Designing an antibody against a thioredoxin family protein

A surface that mixes charged and greasy side chains poses a chemical problem: a binder must cover the nonpolar patches without stranding the charges beside them. This site, on a thioredoxin family protein from Bacillota, is such a surface, a largely helical face bordered by strands and loops. The binder is an antibody Fv. Every structure and binding effect here comes from computation, not measurement.

The target: MRYFAKDENIKKLIHANRVVIMQFGNNSCAPCAAVMAKLEAWRKKHSEVPMYYIPVEEFPNLSAQHGIFSIPAVCLYIDGKCALKIAGYFSLEEFLKKTERYLSIMQNQ

The starting antibody: VH: EVKLEESGGGLVQPGGSMKLSCAASGFLINNVIIDWVRQSPEKGLEWVAEIFRESADGAIHYAESVKGRFTVSRDDSKSSVYLQMNSLRAEDTGIYYCSGRPGDYWGQGTLVTVSA VL: QVVLTQSPGIMSASPGEKVTITCSASSSVSSMYWFQQKPGTSPKLWIYSTSVLVSGVPARFRGSGSGTSYSLTISRMEAEDAATYYCQQLWSDPLTFGGGTKLEIK

Computed backbone of the complex, before any changes:
């Protein structure tokens, strides 16, 4: 999972890719590390899906602009729009289930 | 040529059992999500069950109306998905389709009639 | 469960008429999917992700909407468009379809 860099534009990444997943977190957040590990395992079977990690301490304004009020948080962007956002206490399994359904339809085309 | 084909439908009494098959030709069935969808005049199209592809570890989900009575399975060596239906009820009557994604594959449907 | 209510249930349109079919969701969904079904055949995916036409679908079709309100529009009705149209949501379990709109040609 690639760290989001200060010289990158999040809107450009979201619009340049049909699908993108972003995790918001920090290095001292144990649940964030667990979510990252599960997303990396999932990504091994979905190499076509770009994934970015956004450290909230480095990007506090960006995190707030995307409605991130607790970490860990995971966002799915489809065709430039946030299709799923989960944060705090959540089921990553449910997030990935919905992601699988959306991907299967989009890959038709 | 790529297709899905359902089989195994027929007439069954309430409380009985039936097993439907969904066979894939021209692709690996573990590379698509398979949905079982049924259709009746009263309810239209109704989602029944789903088995995810290998990339999602073949996870299986059921509609609440069939949970505990229906079981989905997949046999990669036969390129097939199955729907085992137990404790059948009159409201389970309909045309059963298997549908595959990606690719928007649909079989021709198999009729299940549950009648005394 | 998300209930999808299609309106109208049945309608007729003359060739060249604009047709609008609506799909209302009982709670917010992220997108809508549309299927076309002709008698004696299986459904076909027609519009996905609310507004994207499947390859081969005529350009006279349009999908739109957000939240709980979605529509399928045909700018100019043609005889081949007579079919039943179903909306579907993939947002939450159980996956659900609308009750269908039977579109007939006058």
């Amino acid at each position: 999972m690639r760290y989001f860099a200060k010289d990158e534009n999040i809107k450009k990444l979201i619009h340049a890719n049909r699908v993108v997943i972003m995790q918001f977190g920090n290095n001292s957040c144990a649940p964030c590390a667990a979510v990252m590990a599960k997303l990396e395992a999932w990504r091994k079977k979905h190499s076509e899906v770009p994934m970015y990690y956004i450290p909230v301490e480095e990007f506090p304004n960006l995190s707030a602009q995307h409605g991130i009020f607790s970490i860990p948080a995971v966002c799915l962007y489809i065709d430039g729009k946030c299709a799923l956002k989960i944060a705090g206490y959540f089921s990553l399994e449910e997030f990935l289930k919905k992601t699988e359904r959306y991907l299967s339809i989009m890959q038709n085309q | 040529e790529v297709k899905l084909e359902e089989s195994g439908g027929g007439l069954v009494q309430p409380g009985g059992s039936m097993k439907l098959s969904c066979a894939a030709s021209g692709f690996l069935i573990n590379n698509v999500i398979i949905d079982w969808v049924r259709q009746s005049p009263e309810k239209g199209l109704e989602w029944v069950a789903e088995i995810f592809r290998e990339s999602a570890d073949g996870a299986i989900h059921y509609a609440e109306s069939v949970k505990g009575r229906f079981t989905v399975s997949r046999d990669d060596s036969k390129s097939s998905v199955y729907l085992q239906m137990n404790s059948l009820r009159a409201e389970d009557t309909g045309i059963y389709y298997c549908s595959g994604r990606p690719g928007d594959y649909w079989g021709q449907g198999t009729l299940v009639t549950v009648s005394a | 469960q998300v209930v999808l209510t299609q309106s109208p249930g049945i309608m007729s349109a003359s060739p060249g008429e604009k047709v609008t079919i609506t799909c209302s969701a009982s709670s917010s969904v992220s997108s809508m999917y549309w299927f076309q079904q002709k008698p004696g055949t299986s459904p076909k995916l027609w519009i996905y992700s609310t507004s994207v036409l499947v390859s081969g679908v005529p350009a006279r079709f349009r999908g739109s909407g957000s939240g709980t309100s979605y529509s399928l529009t045909i700018s100019r009705m043609e005889a081949e468009d007579a079919a039943t149209y179903y909306c579907q949501q993939l947002w939450s379990d159980p996956l659900t379809f609308g009750g269908g709109t039977k579109l007939e040609i006058k």

Numbering is sequential along each chain. Antibody residues are marked heavy or light, and unmarked residues belong to the target. Each step makes several replacements in the template, the best design so far, so explanations are inferences and no replacement is tested alone.

What do heavy I33->L, E54->L and R101->L do? The isoleucine rests on S104, the glutamate grazes K45, and the arginine hydrogen-bonds to S104 while touching I105.

Result: The variant is predicted to bind far worse, with no reliable pose. Trading polar groups for leucines may suit this partly polar edge poorly.

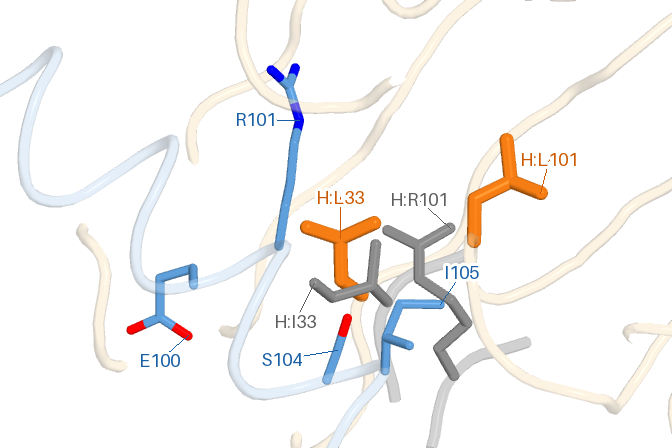
Heavy R101->L and I33->L on the template's pose near S104 and I105, with old side chains gray, new ones orange and target residues blue. Dashes in these pictures mark polar contacts in a single prediction; only those that persist from model to model count as bonds in the text.

How about light S31->N, Y33->P and W91->N? The serine brushes Y102, the tyrosine covers Y102 and I105, and the tryptophan lies on L84, its backbone bonded to K98.

Result: This design outperforms in silico and becomes the template. Light N31 packs on Y102, light N91 hydrogen-bonds to it, and light P33 retains I105. Removing bulky aromatics may let the loops settle around Y102.

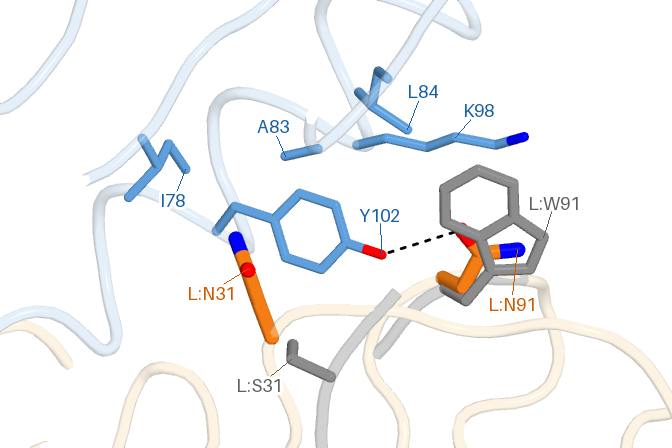
Light W91->N and S31->N near L84, K98 and Y102.

What follows from heavy F52->H and R101->Q with light L90->E? The phenylalanine lies across K97, E100 and R101, the arginine contacts S104 and I105, and the leucine sits against R101, Y102 and I105.

Result: A much weaker binder is expected, and its placement is uncertain. Putting a charge where leucine covered nonpolar surface is a plausible cost.

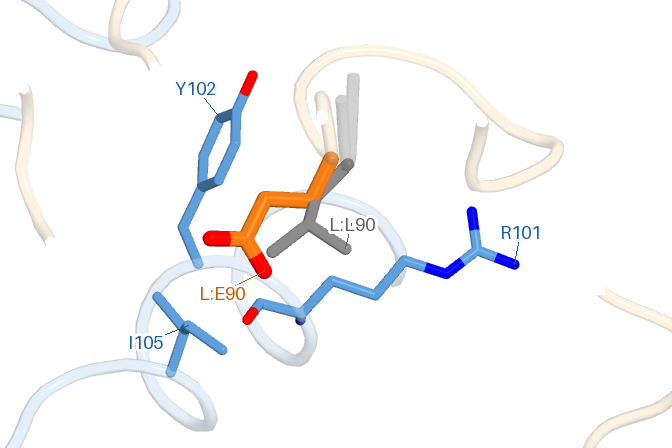
Light L90->E on the template's pose beside R101, Y102 and I105.

What about heavy F52->M and P102->K with light Y48->V? Heavy F52 spans the helix, and the proline skims S104. Light Y48, a framework residue, hydrogen-bonds to R18, Q109 and the Q107 backbone while packing along I105 to Q107.

Result: The design is far inferior by the score, with no dependable pose. Valine has neither tyrosine's reach nor its hydroxyl, which may matter here.

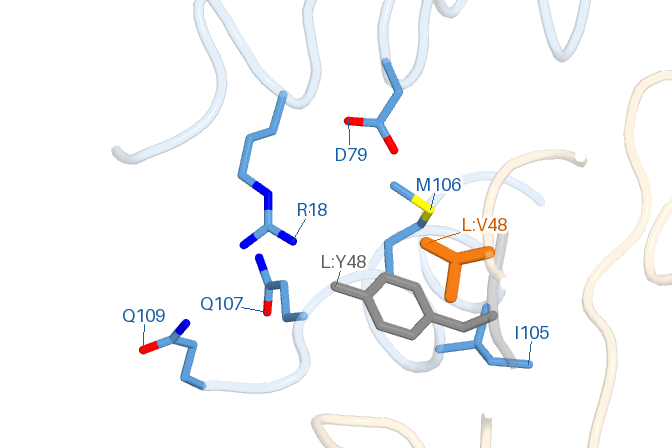
Light Y48->V near R18, M106, Q107 and Q109.

How do heavy I33->K, D57->G and R101->N fare? The isoleucine touches S104, the aspartate forms a salt bridge with K45, and the arginine bonds to S104.

Result: The variant is predicted to bind better and is the new template, despite losing that bridge. Heavy K33 still packs on S104. Heavy N101 holds S104 and I105 and hydrogen-bonds to Q107, as does the heavy G103 backbone, while heavy R53 gains H46. A compact amide seems to suit the helix end.

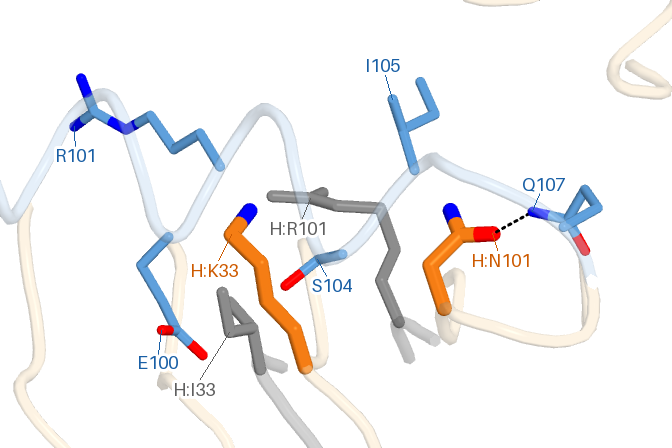
Heavy R101->N and I33->K near S104, I105 and Q107.

What happens with heavy G57->D plus light Y48->L and V52->I? The glycine lies at the fringe by K45, the tyrosine links R18, Q107 and Q109, and the valine grazes D79 and Q109.

Result: It underperforms badly in silico, and no trustworthy pose emerges. Aspartate was tolerated at heavy 57 earlier, so suspicion falls on leucine, which cannot make tyrosine's side-chain hydrogen bonds.

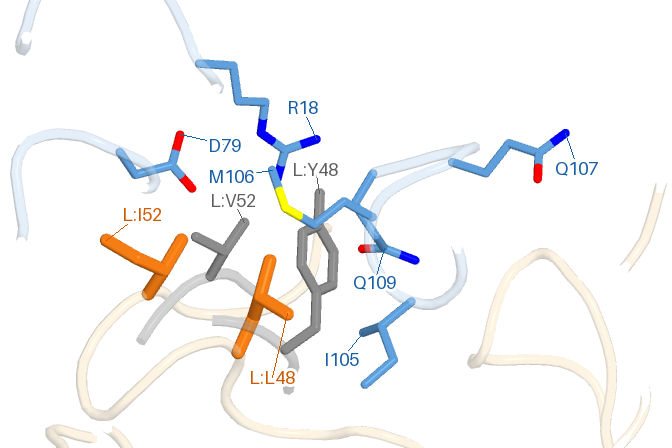
Light Y48->L and V52->I near R18, D79, Q107 and Q109.

What comes of heavy A56->V and N101->D with light S51->D? The alanine touches E100, the asparagine contacts S104, I105 and Q107, and the serine just reaches K81.

Result: This is expected to be a weaker binder. Light D51 gains a salt bridge to K81 and heavy V56 reaches H46, but heavy R53 loses its bridge to E100. Heavy D101 gives up I105 and the Q107 hydrogen bond, perhaps because it lacks the amide's donor.

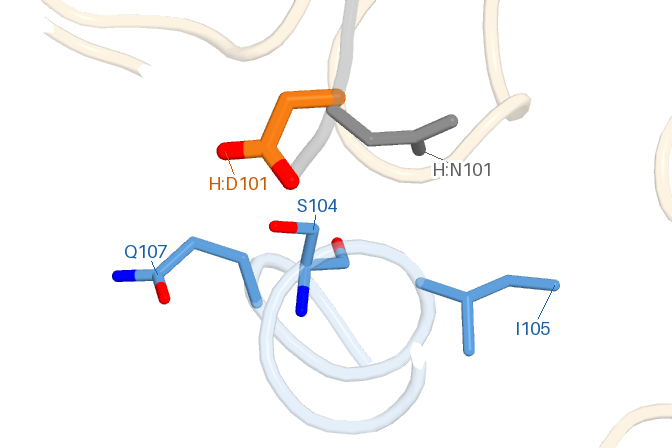
Heavy N101->D beside S104, I105 and Q107.

What is the effect of light Y48->H, L53->G and L95->T? The tyrosine bonds to R18 and the target's tail, light L53 brushes Q109, and light L95 packs on R101.

Result: Predicted binding is far worse, and the pose is unresolved. Histidine may be too short to span tyrosine's partners, and threonine offers R101 less nonpolar surface.

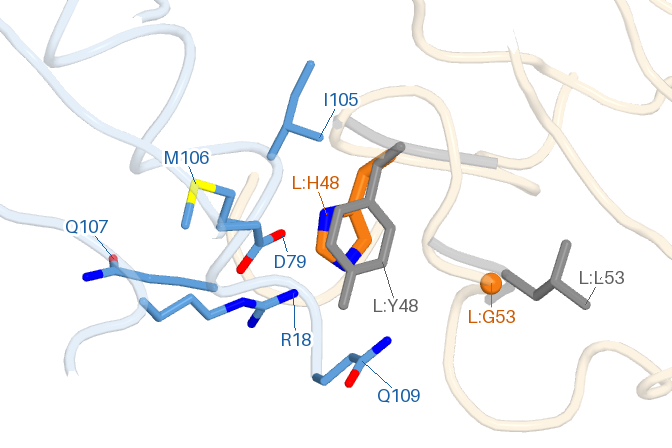
Light Y48->H and L53->G near R18, Q107 and Q109.

How does the site take heavy N101->S and G103->E with light S51->G? The asparagine and the glycine backbone both bond to Q107, and the serine grazes K81.

Result: By the score, the variant is greatly inferior. Heavy S101 touches only S104, heavy E103 scarcely meets Q107, and light G51 has no lasting contact. Losing the original bonds to Q107 probably hurts, although the heavy P102 backbone supplies another.

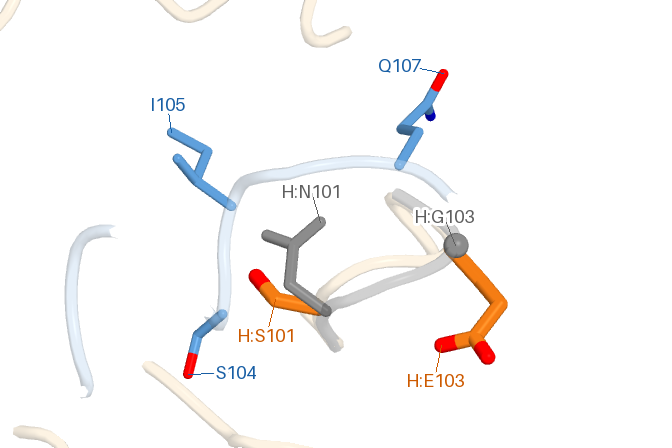
Heavy N101->S and G103->E near S104, I105 and Q107.

What about light S30->N, Y48->F and L90->Y? The serine hydrogen-bonds to Y102 and the A83 backbone, the tyrosine to R18 and the tail, and the leucine packs on R101, Y102 and I105.

Result: The design is expected to be a far weaker binder, without a settled pose. Phenylalanine lacks the hydroxyl, and the other replacements may crowd Y102.

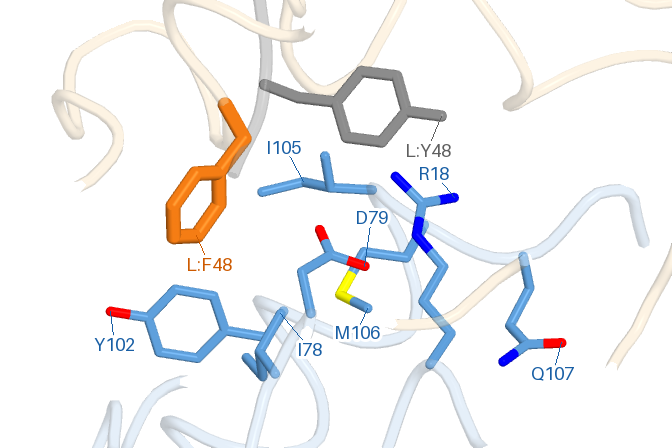
Light Y48->F near R18, M106 and Q107.

What do light N31->S, P33->Y and N91->D change? The first two restore starting residues at contacts with Y102 and I105. Light N91 bonds to Y102 and, through its backbone, K98.

Result: The variant underperforms in silico. Light Y33 keeps I105 and light D91 still bonds to Y102, but the K98 bond goes, light S31 only brushes Y102, and light S30 loses a bond to it. The fit around that ring appears looser.

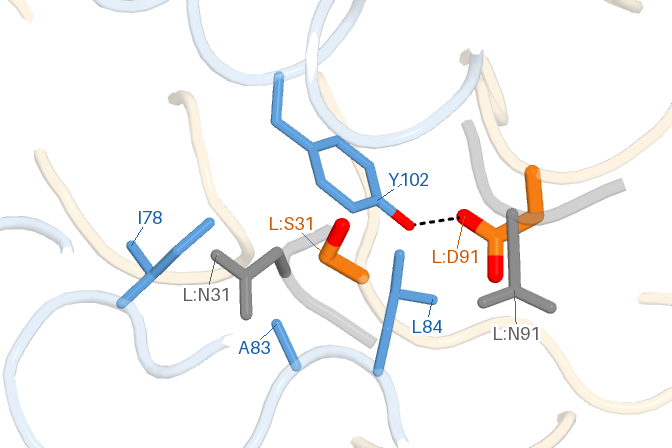
Light N91->D and N31->S near A83, L84 and Y102.

How about heavy E50->M and S55->A with light N91->V? The glutamate pairs with R101, the serine skims K45, and the asparagine bonds to K98 and Y102.

Result: It is predicted to bind much worse and cannot be placed reliably. The nonpolar newcomers probably leave R101 and Y102 short of polar partners.

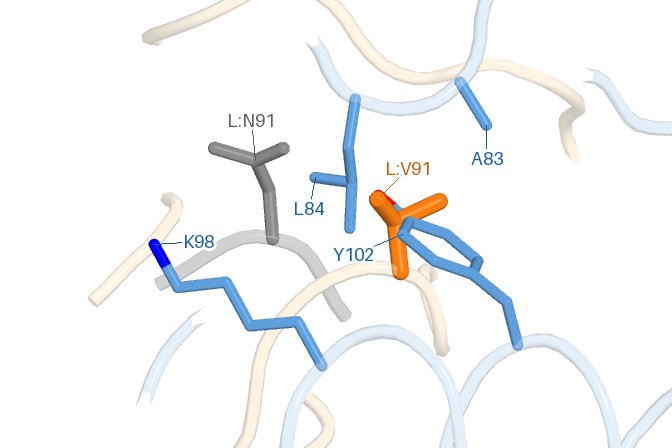
Light N91->V on the template's pose near K98 and Y102.

What follows from light Y48->H, L53->N and D93->Y? The tyrosine holds R18 and the tail, the leucine grazes Q109, and the aspartate forms salt bridges with K97 and R101.

Result: This design is far inferior by the score, its pose uncertain. Besides shortening light 48, it removes an acid facing a basic patch, a likely penalty.

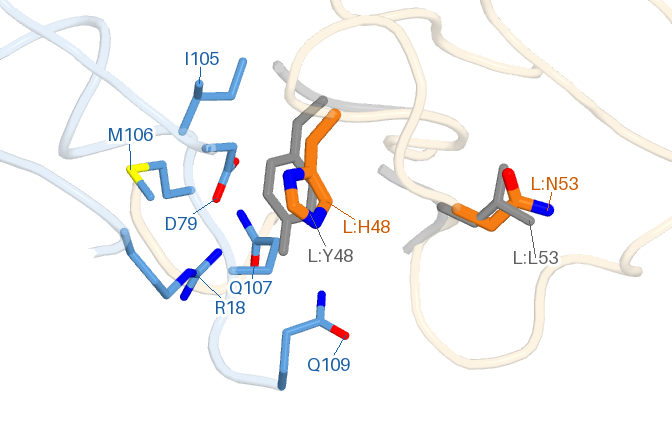
Light Y48->H and L53->N on the template's pose near R18, Q107 and Q109.

How do heavy P102->K and light L53->I and L90->I fare? The proline skims S104, M106 and Q107, light L53 brushes Q109, and light L90 contacts R101, Y102 and I105.

Result: A much weaker binder is expected. Heavy K102 gains a backbone bond with S104, and light I53 drifts out of contact. Light I90 and heavy N101 both lose I105, suggesting that a change in shape alone can disturb this packing.

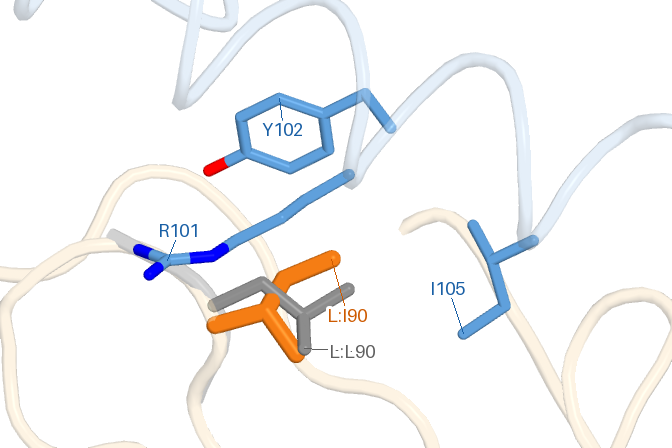
Light L90->I beside R101, Y102 and I105.

What happens with heavy E50->N and S55->D plus light L90->V? The glutamate bridges to R101, the serine lies near K45, and the leucine covers R101, Y102 and I105.

Result: The variant underperforms severely in silico and has no convincing pose. Target R101 may suffer twice, losing both a countercharge and nonpolar cover.

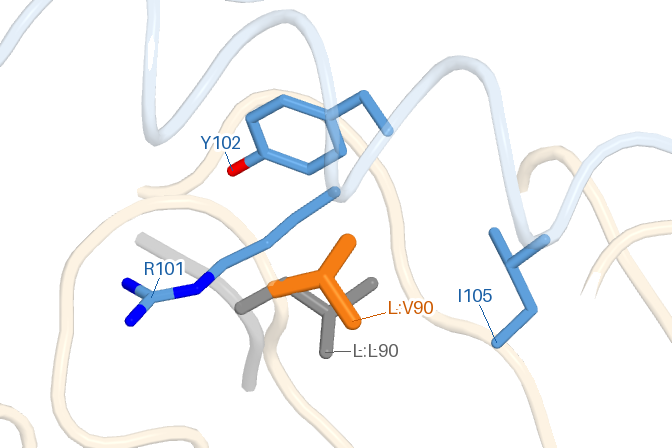
Light L90->V on the template's pose beside R101, Y102 and I105.

What comes of light S30->F, S49->I and L90->V? Light S30 bonds to A83 and Y102, light S49 to D79, and the leucine packs on the helix from R101 to I105.

Result: The prediction is for far worse binding. Light F30 finds A83, L84 and K85, and light I49 finds I78, K81 and Y102, but light V90 keeps only Y102. The added packing apparently cannot repay the serines' hydrogen bonds and the lost helix contacts.

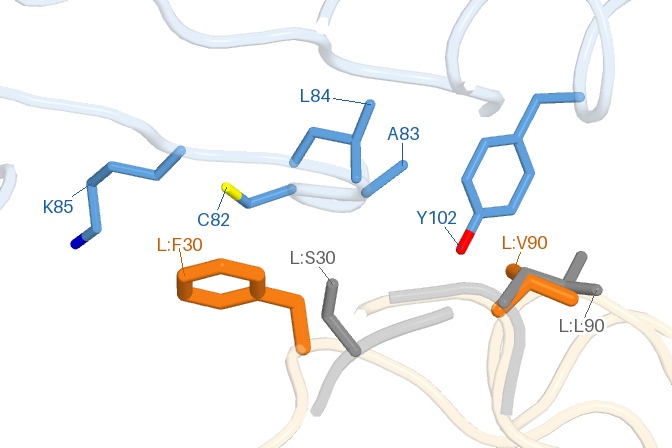
Light S30->F and L90->V near A83, L84, K85 and Y102, with the template laid onto the new pose.

And what of heavy N101->S with light S30->D and Y48->K? The asparagine bonds to Q107, the serine to A83 and Y102, and the tyrosine to R18, Q107 and Q109.

Result: It is expected to be a far weaker binder. Heavy S101 retains just S104, and light D30 just A83. Light K48 bonds to the M106 and N108 backbones but brings positive charge close to R18, where repulsion is likely.

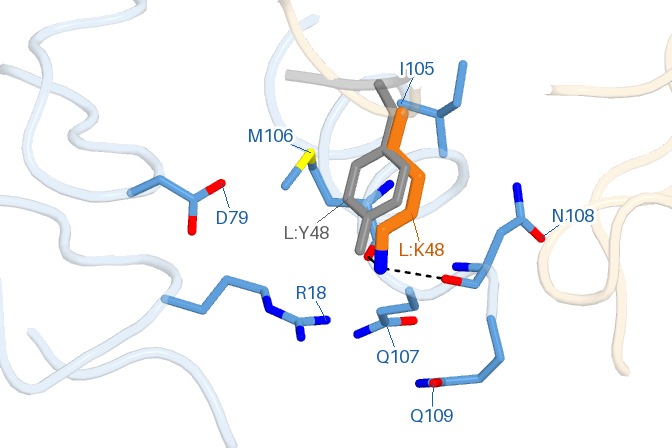
Light Y48->K near R18, M106 and N108.

The best design is the template from the fifth step, carrying light S31->N, Y33->P and W91->N with heavy I33->K, D57->G and R101->N. It is predicted to bind far better than the start, with a confidently modelled interface.

Its sequence: VH: EVKLEESGGGLVQPGGSMKLSCAASGFLINNVKIDWVRQSPEKGLEWVAEIFRESAGGAIHYAESVKGRFTVSRDDSKSSVYLQMNSLRAEDTGIYYCSGNPGDYWGQGTLVTVSA VL: QVVLTQSPGIMSASPGEKVTITCSASSSVSNMPWFQQKPGTSPKLWIYSTSVLVSGVPARFRGSGSGTSYSLTISRMEAEDAATYYCQQLNSDPLTFGGGTKLEIK

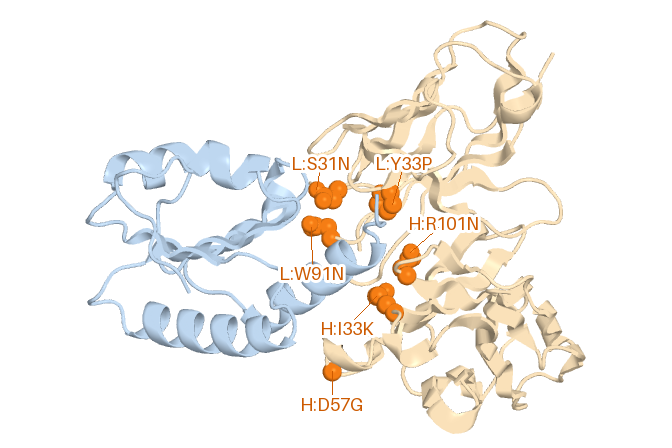
The whole final complex, with the target pale blue, the binder pale orange and side chains that differ from the start as orange spheres.

What does this target want? Along the helix, the predictions favor acids at heavy 50 and light 93 for R101 and K97, arginine at heavy 53 for E100, phenylalanine at heavy 52 for packing, and leucine at light 90 across R101, Y102 and I105. Around Y102 they favor small residues: serine at light 30, asparagines at light 31 and 91, and proline at light 33 against neighboring I105. At the tail they favor asparagine at heavy 101, glycine at heavy 103 and tyrosine at light 48, where every variant with a substitute fared far worse.

Because replacements came in groups, these preferences remain inferences. The predictions argue against neutralizing the acids, reshaping the central leucine, placing positive charge near R18, or trading established hydrogen bonds for greasy bulk.